# Reading an antibody interface on a Sphingomonas S4 protein

An arginine stands where the last strand of this target gives way to a loop, with a glutamate on one side and an isoleucine on the other. It belongs to an RNA-binding S4 domain-containing protein from an unclassified Sphingomonas, and our binder was an antibody Fv.

Target sequence: MRLDRYLHCIRLVKSRTLAQALIEGGHVRVDRKRVAKTSEDVRVGSIIALPLHGQVRVIEVLVLPLRRGPPAEARTCYAERIEPPQNANVSQQRLAD

Starting antibody: VH: QVQLVQSGAEVKKPGSSVKVSCKASGGIFKLFLISWVRQAPGQGLEWMGWIIPLHGATNYAQKFQGRVIITADESSNTAYMELNSLKSEDTAVYYCAKTAISSSSSSSEEDYLYFDIWGQGTMVTVSS VL: DIVLTQTPLSLPVSLGDQASISCRSSQSQYYGGIYYFIHWYLQKPGQSPKLLIYKDSNRASGVPDRFSGSGSGTDFTLKISRVEAEDLGVYFCSQAGGRPRYTFGAGTKLELK

Structure prediction before any mutation:
Amino acid sequence: MRLDRYLHCIRLVKSRTLAQALIEGGHVRVDRKRVAKTSEDVRVGSIIALPLHGQVRVIEVLVLPLRRGPPAEARTCYAERIEPPQNANVSQQRLAD
Amino acid sequence: QVQLVQSGAEVKKPGSSVKVSCKASGGIFKLFLISWVRQAPGQGLEWMGWIIPLHGATNYAQKFQGRVIITADESSNTAYMELNSLKSEDTAVYYCAKTAISSSSSSSEEDYLYFDIWGQGTMVTVSS
Amino acid sequence: DIVLTQTPLSLPVSLGDQASISCRSSQSQYYGGIYYFIHWYLQKPGQSPKLLIYKDSNRASGVPDRFSGSGSGTDFTLKISRVEAEDLGVYFCSQAGGRPRYTFGAGTKLELK
């Protein structure tokens, strides 16, 4: 599934255009690799790190949805992961990789 | 208050199949993540797989891939675990369990890390 | 696959003793830049497991303060400051997010001498 479509369908980003801009900004990672291609393939089990609202969020893909559904349904498609407790250095290391 | 109630004990012959049910009450069943975990007599716990009822999406432990089928029926708030080609080493208590999830989509709380609600268990005995 | 090794497998105690149970992970808690928590469950005789400690050190609702969890990296400990009769049973550590998705230790049986 395309990364831009996935981020929109799970309601992390309001529109597909905004998802594309976020990805092209160069601060999104999939499985520890920096990605800029908005069509980057996302699979169940992929780990996505992205900057949202001034924070780095790390999610694991659980379900590839067919459509952008209501918030409660979208929430079941991914699992939130916590940044390491030694904040910027470890988070920066993951994002830099 | 969420509760999980399982079907009764079963005795099965080698080579047959078993289907254990897990009925949820309280909460919104279709949004749960329901896992199946087994415990052989005097042994530890072993995760078998999960289902998210809303999507019908399943994930199986590699050991059980091809033998286990986990399903859900939203109309009855019931999850099922079917184990095929039974062997004597499949004799165990089978539990369903619900994971804890964040109540907010913007939360920094981690999801699906631990089992907060367990069923009472279902003994499955496989013997000739 | 991730393996959780619990020691001891059997822990005989007298009531009022301090008890300590170890859980060692074959994988660092910081795997792939993600923090993987350890959780603890208590299974009393004839019962299903119940959550005791989550996210390394947090007590579940209704769990007395005589229970504490600690550790980091690969080494984790559950301590009971003063064992009571209701504490008897099998203790399991658990970790999520590895392969398999959920891993349990083999268990530690807390029993009377």
């Amino acid at each position: 599934m395309r990364l831009d479509r996935y981020l929109h369908c799970i309601r992390l980003v309001k529109s597909r255009t905004l998802a594309q801009a976020l990805i092209e900004g160069g601060h999104v990672r999939v499985d520890r690799k920096r990605v800029a291609k908005t069509s980057e393939d996302v699979r169940v089990g992929s780990i996505i790190a992205l900057p949202l609202h001034g924070q780095v969020r790390v999610i694991e893909v659980l379900v590839l949805p067919l459509r952008r559904g209501p918030p409660a349904e979208a929430r079941t498609c991914y699992a939130e992961r916590i940044e390491p407790p030694q904040n910027a250095n470890v988070s920066q290391q993951r994002l830099a990789d | 208050q969420v509760q999980l109630v399982q079907s009764g004990a079963e005795v099965k012959k080698p080579g047959s199949s078993v289907k254990v049910s897990c009925k949820a009450s309280g909460g919104i069943f279709k949004l749960f993540l329901i896992s199946w975990v087994r415990q052989a007599p005097g042994q530890g716990l072993e995760w078998m797989g999960w289902i998210i009822p809303l999507h019908g999406a399943t994930n199986y432990a590699q050991k059980f891939q091809g033998r286990v089928i986990i399903t859900a029926d939203e109309s009855s708030n019931t999850a099922y675990m079917e184990l095929n080609s039974l062997k004597s080493e499949d004799t165990a208590v089978y539990y369903c369990a619900k994971t804890a999830i964040s109540s907010s989509s913007s939360s920094s709380e981690e999801d699906y890390l631990y089992f907060d609600i367990w069923g009472q268990g279902t003994m499955v005995t496989v013997s000739s | 696959d991730i393996v959780l090794t619990q020691t001891p497998l059997s822990l005989p105690v007298s009531l009022g003793d301090q008890a300590s149970i170890s859980c060692r992970s074959s994988q660092s808690q910081y795997y792939g830049g993600i923090y993987y928590f350890i959780h603890w469950y208590l299974q009393k005789p004839g019962q299903s497991p119940k959550l005791l400690i989550y996210k390394d050190s947090n007590r579940a609702s209704g769990v007395p303060d005589r229970f504490s969890g600690s550790g980091s990296g690969t080494d984790f400990t559950l301590k009971i400051s003063r064992v009571e009769a209701e504490d008897l049973g099998v203790y399991f550590c658990s970790q999520a997010g590895g392969r398999p998705r959920y891993t349990f230790g083999a268990g530690t049986k807390l029993e009377l001498k």

Every structure and binding effect here was a computational judgment, never a measurement. H: and L: mark the antibody's heavy and light chains, numbered sequentially, and residues without a prefix belong to the target.

## 1. H:L31K, H:S105T and L:I34Y

One would expect this variant to bind far more weakly than the starting design. In CDR-H1, H:Leu31 had rested on the helical Ala72 and Thr76, which lysine only grazed. In CDR-L1, tyrosine kept Ile47 but exchanged Arg81 for Val58. The CDR-H3 threonine made no steady contact, and the pose shifted.

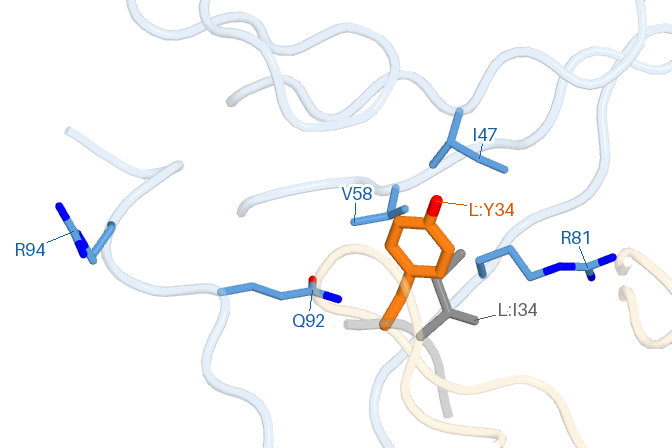
L:I34Y near Ile47, Val58 and Arg81, with the old side chain gray, the new one orange and target residues blue. Here and below, any dashes link polar atoms that lie close in one sampled model; some don't hold up in repeat predictions, and the text doesn't count them.

## 2. L:G32S

Engineered into the starting design, this CDR-L1 mutation preserved predicted binding. Glycine had brushed Arg32 and Arg94, and serine brushed only Arg32, so little seemed at stake here. The mutation was not kept.

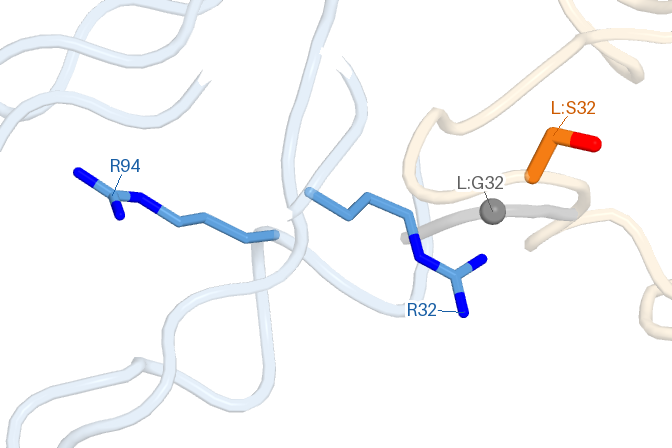
L:G32S beside the target's Arg32 and Arg94.

## 3. H:A57V and L:Y30N

This pair left modelled binding about where it was. The larger valine in CDR-H2 packed against Val63, while asparagine in CDR-L1 kept Pro84 but gave up Pro85. A gain may have offset a loss, and the starting design stayed.

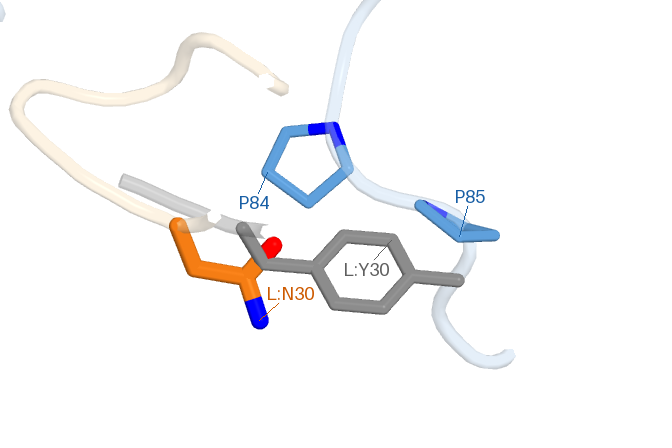
L:Y30N beside Pro84 and Pro85.

## 4. H:L31N, L:F37V and L:R101L

Predicted engagement of the target waned. H:Asn31 kept Thr76 but lost Ala72, and valine in CDR-L1 no longer reached Ile82. In CDR-L3, leucine removed a like charge near Arg81, but also the salt bridge to Glu60. New contacts in the shifted pose apparently did not compensate.

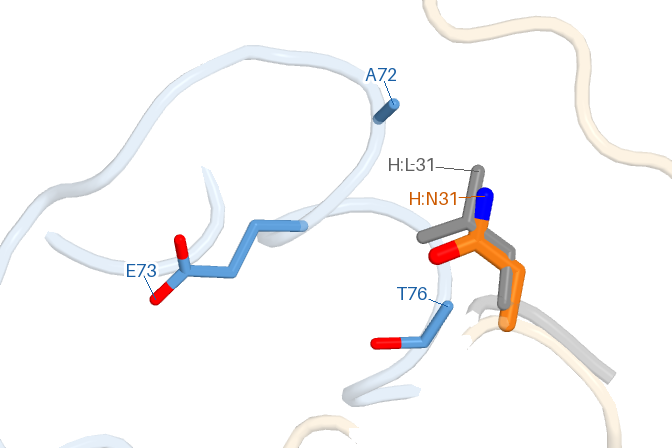
H:L31N facing Ala72, Glu73 and Thr76.

## 5. H:S102E, H:S104L and H:D111S

One would expect these CDR-H3 mutations to weaken binding. H:Asp111 had formed a salt bridge with Arg75 and hydrogen bonds with Glu80 and Arg81, whereas serine only skimmed Ala79 and Glu80. That loss plausibly outweighed the packing of H:Leu104 on Arg75. H:Glu102 found no partner, and the pose moved.

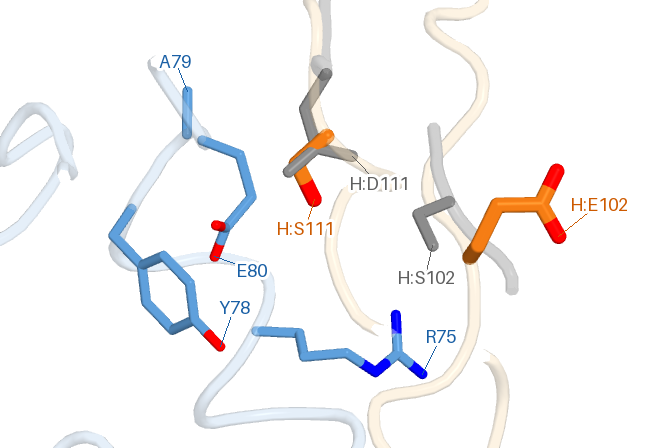
H:D111S and H:S102E with Arg75, Tyr78, Ala79 and Glu80.

## 6. H:S102T, H:S108G and H:E109R

Engineered into the starting design, this CDR-H3 trio tightened predicted binding and became the best design so far. H:Glu109 had grazed Glu80, itself negative. Arginine packed against Glu80 and Arg57 and hydrogen-bonded to the Val56 backbone, making it a likely contributor. Neither other new residue held a steady contact, but the pose shifted and the L:Gly97 backbone bonded to Arg81.

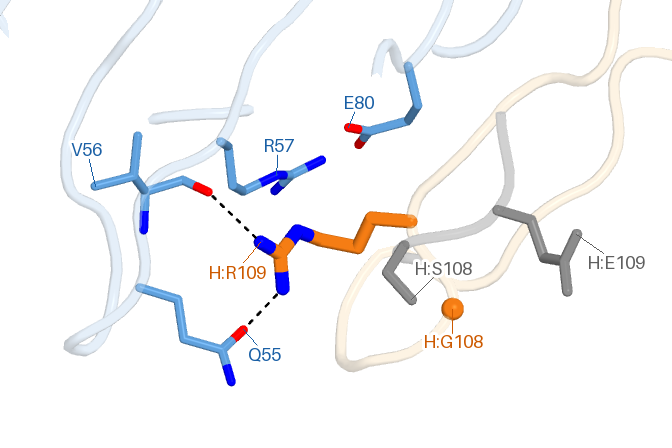
H:E109R and H:S108G near Val56, Arg57 and Glu80, with the old binder laid onto the new pose.

## 7. L:I34L

This mutation, placed in the best design so far, shifted predicted binding favorably and was kept. Leucine packed on Ile47 and Arg81 just as isoleucine had, and the H:Thr102 backbone gained a hydrogen bond to Arg75. Moving the side chain's branch outward may have improved the fit, though the local contacts did not show how.

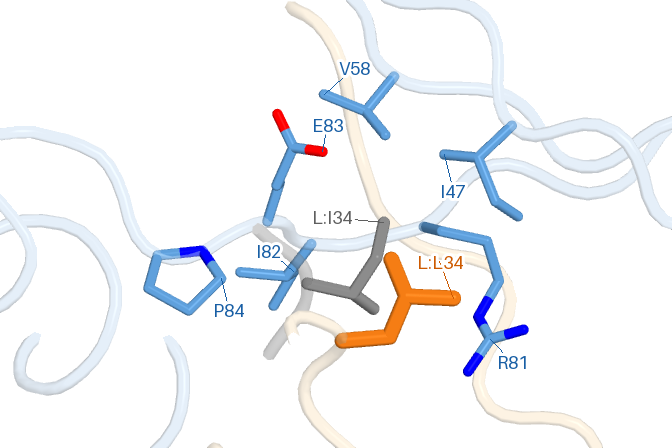
L:I34L among Ile47, Val58 and Arg81.

## 8. L:G98Y

Modelled engagement by this CDR-L3 variant waned. Glycine had lightly touched Arg81, while tyrosine only brushed Gly45. The pose shifted, and the backbone hydrogen bonds from H:Thr102 to Arg75 and from L:Gly97 to Arg81 disappeared. In this setting, the ring seemed to disturb more than it added.

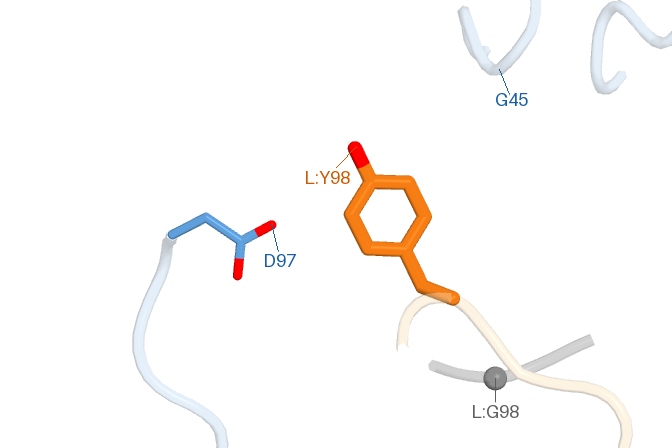
L:G98Y with Gly45 and Asp97, the old binder laid onto the new pose.

## 9. H:L31S, H:G108H and L:R101H

One would expect this variant to bind far more weakly than the best design so far. Serine gave up the leucine's packing on Ala72, Glu73 and Thr76, and neighboring H:Lys30 lost its salt bridge to Glu73. L:His101 reduced the Glu60 salt bridge to a hydrogen bond, while H:His108 made no lasting contact. Losses on both chains probably added up.

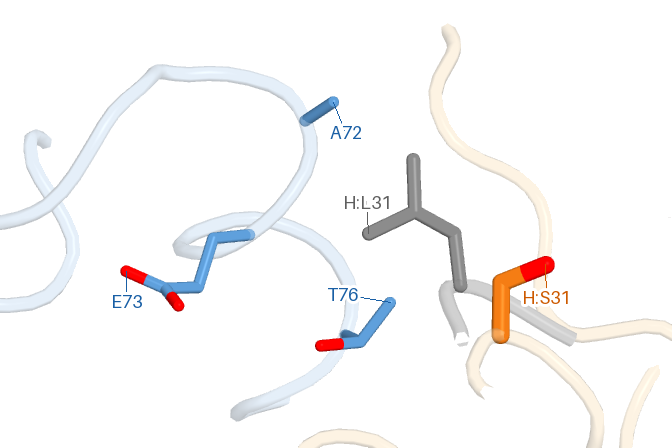
H:L31S opposite Ala72, Glu73 and Thr76.

## 10. H:L31A, H:L54F and H:S103G

Engineered together, these mutations loosened predicted binding. H:Ala31 only grazed Thr76, while phenylalanine in CDR-H2 spread from Glu73 onto Ala72 and Thr76. Position 103 in CDR-H3 still just brushed Arg75. Covering the helix from another loop apparently could not make up for losses that included the H:Lys30 salt bridge.

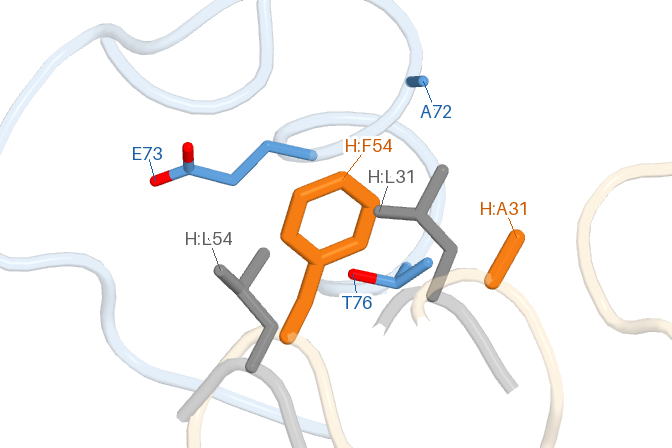
H:L54F and H:L31A against Ala72, Glu73 and Thr76.

## 11. H:L54D, H:S103R and L:L34V

This combination shifted predicted binding very unfavorably. No reliable pose emerged, so the new contacts could not be read. Aspartate near Glu73 and arginine near Arg75 might each have met repulsion, and valine shortened the side chain facing Ile47 and Arg81, but these remained conjectures.

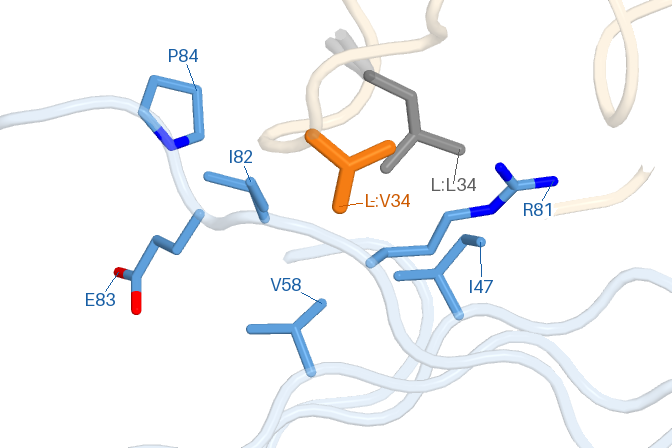
L:L34V with Ile47, Val58 and Arg81.

## 12. H:L54Y, L:F37W and L:G97Y

Computed engagement fell steeply. H:Tyr54 still packed on Glu73, but the bulkier L:Trp37 hardly reached Ile82. In CDR-L3, L:Tyr97 packed against Arg81 in place of glycine's backbone hydrogen bond, and H:Thr102 lost its bond to Arg75. With other contacts gained, these changes only partly explained so large a drop.

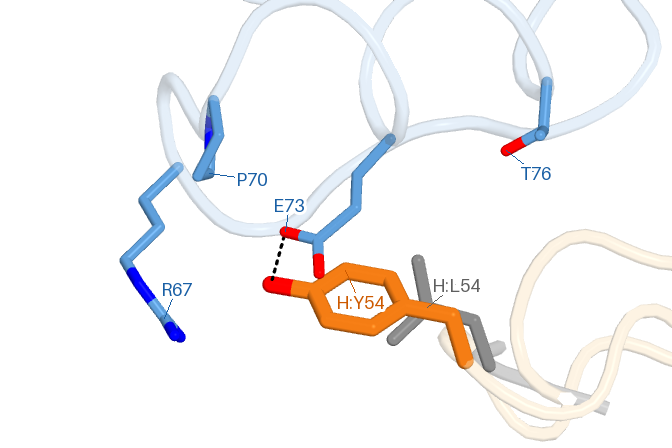
H:L54Y near Pro70, Glu73 and Thr76.

## 13. H:L31R and L:Y30W

One would expect this pair to bind more weakly than the best design so far. Tryptophan extended the packing from Pro84 across Ile82 to Pro85, and H:Arg109 gained a salt bridge to Glu80. Yet H:Arg31 held only Ala72, and H:Thr102 again lost Arg75. Broader coverage of the loop apparently did not repay the losses at the helix.

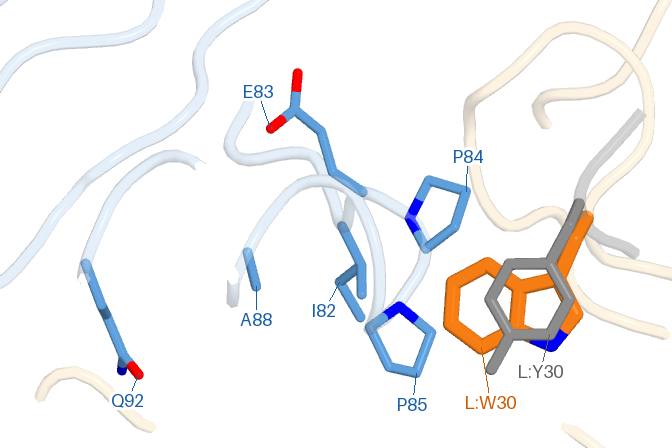
L:Y30W along Ile82, Glu83, Pro84 and Pro85.

## 14. H:I52V and H:L54D

Engineered into CDR-H2, these mutations greatly loosened predicted binding. Position 52 exchanged Leu62 for Val63, and aspartate put a negative charge beside Glu73, where leucine had packed. Repulsion was a plausible cause. As the pose shifted, H:Asp111 also lost its Ala79 packing and a hydrogen bond to the Glu80 backbone.

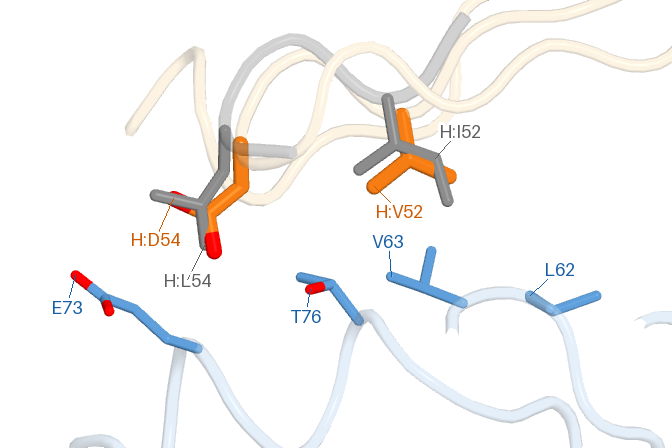
H:I52V and H:L54D with Leu62, Val63, Glu73 and Thr76.

## 15. L:L34Y and L:F37Y

These CDR-L1 tyrosines, placed in the best design so far, sharply lowered predicted binding. L:Tyr37 still packed on Ile82, but L:Tyr34 kept only Ile47. As in the first design, tyrosine at 34 came with a shifted pose and lost Arg81 packing, suggesting that the ring fitted poorly.

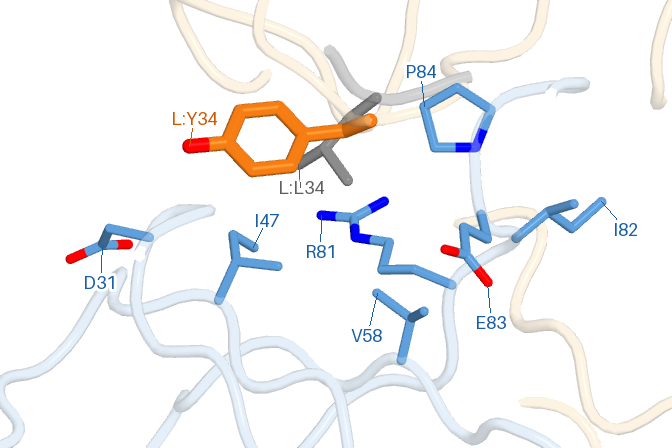
L:L34Y among Ile47, Val58, Arg81 and Ile82.

## 16. H:E110T and L:P100L

Predicted engagement intensified, and both mutations were carried forward. In CDR-H3, glutamate had packed on Ile82. Threonine instead lay against Arg75, hydrogen-bonded to its backbone, and paired backbone to backbone with Glu80. In CDR-L3, leucine reached the nonpolar Leu62 and Ala79, where proline had made no steady contact. Together these seemed to outweigh the loss of H:Asp111's salt bridge in the new pose.

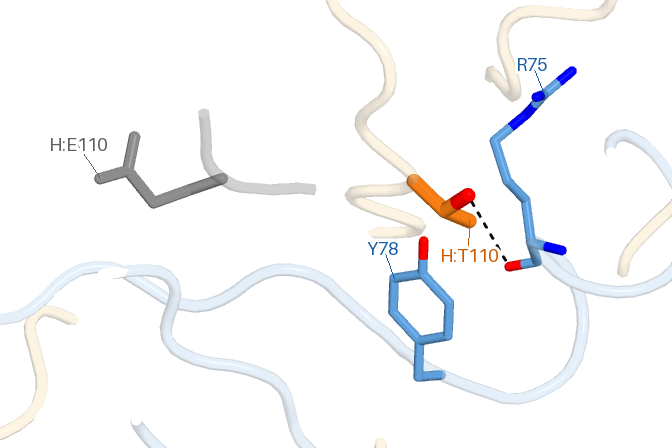
H:E110T near Arg75 and Tyr78, with the old binder laid onto the new pose.

## 17. H:S104Y, L:Y30F and L:G98Y

One would expect this variant to bind more tightly, and it became the best design so far. L:Phe30 kept Pro84 and added Ala88, while H:Tyr104 made no steady contact. L:Tyr98 now packed on Gly45 and Glu60 and hydrogen-bonded to the Gly45 backbone. That mutation had been unfavorable alone, so the intervening change of pose may have made room for it, although its share of the gain was not isolated.

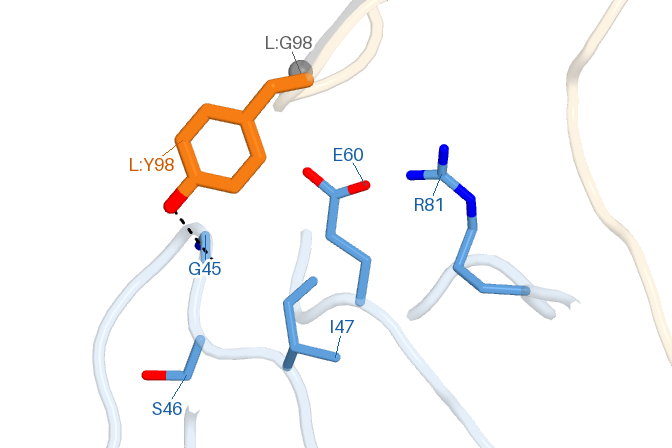
L:G98Y beside Gly45, Ile47, Glu60 and Arg81.

## 18. H:L31Y, H:H55S and L:A96Y

Engineered into the best design so far, this trio greatly loosened predicted binding. H:Tyr31 kept the leucine's helix contacts, but H:Lys30 lost Glu73. In CDR-H2, serine retained Val63 without histidine's hydrogen bond to Thr76, and L:Tyr96 in CDR-L3 lost a light touch on Arg81. The pose shifted and H:Tyr112 left Leu62 and Ala79, so the cost was probably shared.

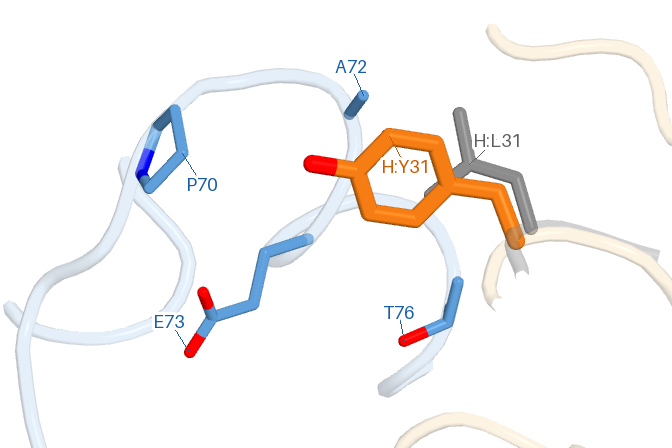
H:L31Y facing Ala72, Glu73 and Thr76.

## What this target wants

Design 17 was the best overall, with a confidently modelled interface and far stronger predicted binding than the start. It carried H:S102T, H:S104Y, H:S108G, H:E109R, H:E110T, L:Y30F, L:I34L, L:G98Y and L:P100L.

Final antibody: VH: QVQLVQSGAEVKKPGSSVKVSCKASGGIFKLFLISWVRQAPGQGLEWMGWIIPLHGATNYAQKFQGRVIITADESSNTAYMELNSLKSEDTAVYYCAKTAITSYSSSGRTDYLYFDIWGQGTMVTVSS VL: DIVLTQTPLSLPVSLGDQASISCRSSQSQFYGGLYYFIHWYLQKPGQSPKLLIYKDSNRASGVPDRFSGSGSGTDFTLKISRVEAEDLGVYFCSQAGYRLRYTFGAGTKLELK

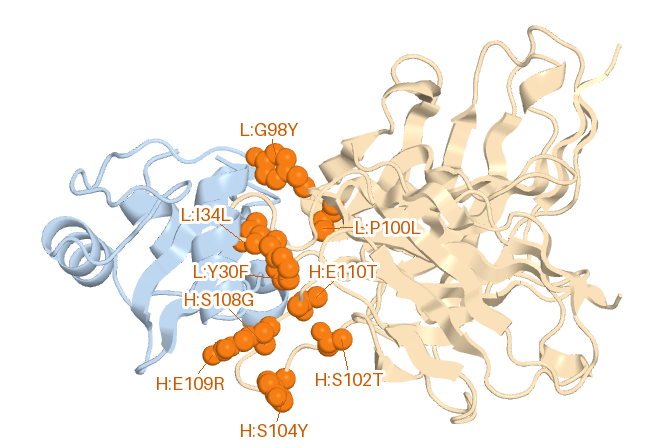
The final complex, with the target pale blue, the binder pale orange and side chains that differ from the start as orange spheres.

At the helix bearing Ala72, Glu73 and Thr76, the predictions favored keeping H:Leu31 and H:Leu54 for packing, H:Lys30 for a salt bridge and H:His55 for a hydrogen bond. Every design replacing either leucine fared worse, though always with other mutations present.

Around Glu80, they favored the long H:Arg109, a backbone pairing from H:Thr110, and the retained H:Asp111. Leu62 suited nonpolar packing from H:Tyr112 and L:Leu100. The clearest single preference was L:Leu34 against Ile47 and Arg81. Nearby, L:Tyr35 and L:Phe37 covered Ile82, L:Phe30 met Pro84, and L:Tyr98 reached Gly45 and Glu60 in the later pose.

The predictions argued against an acid facing Glu73, tyrosine at L:34, and giving up the L:Arg101 salt bridge to Glu60 seen in the earlier poses. They favored larger side chains only where these added contacts while leaving the hold on the helix and strand largely intact.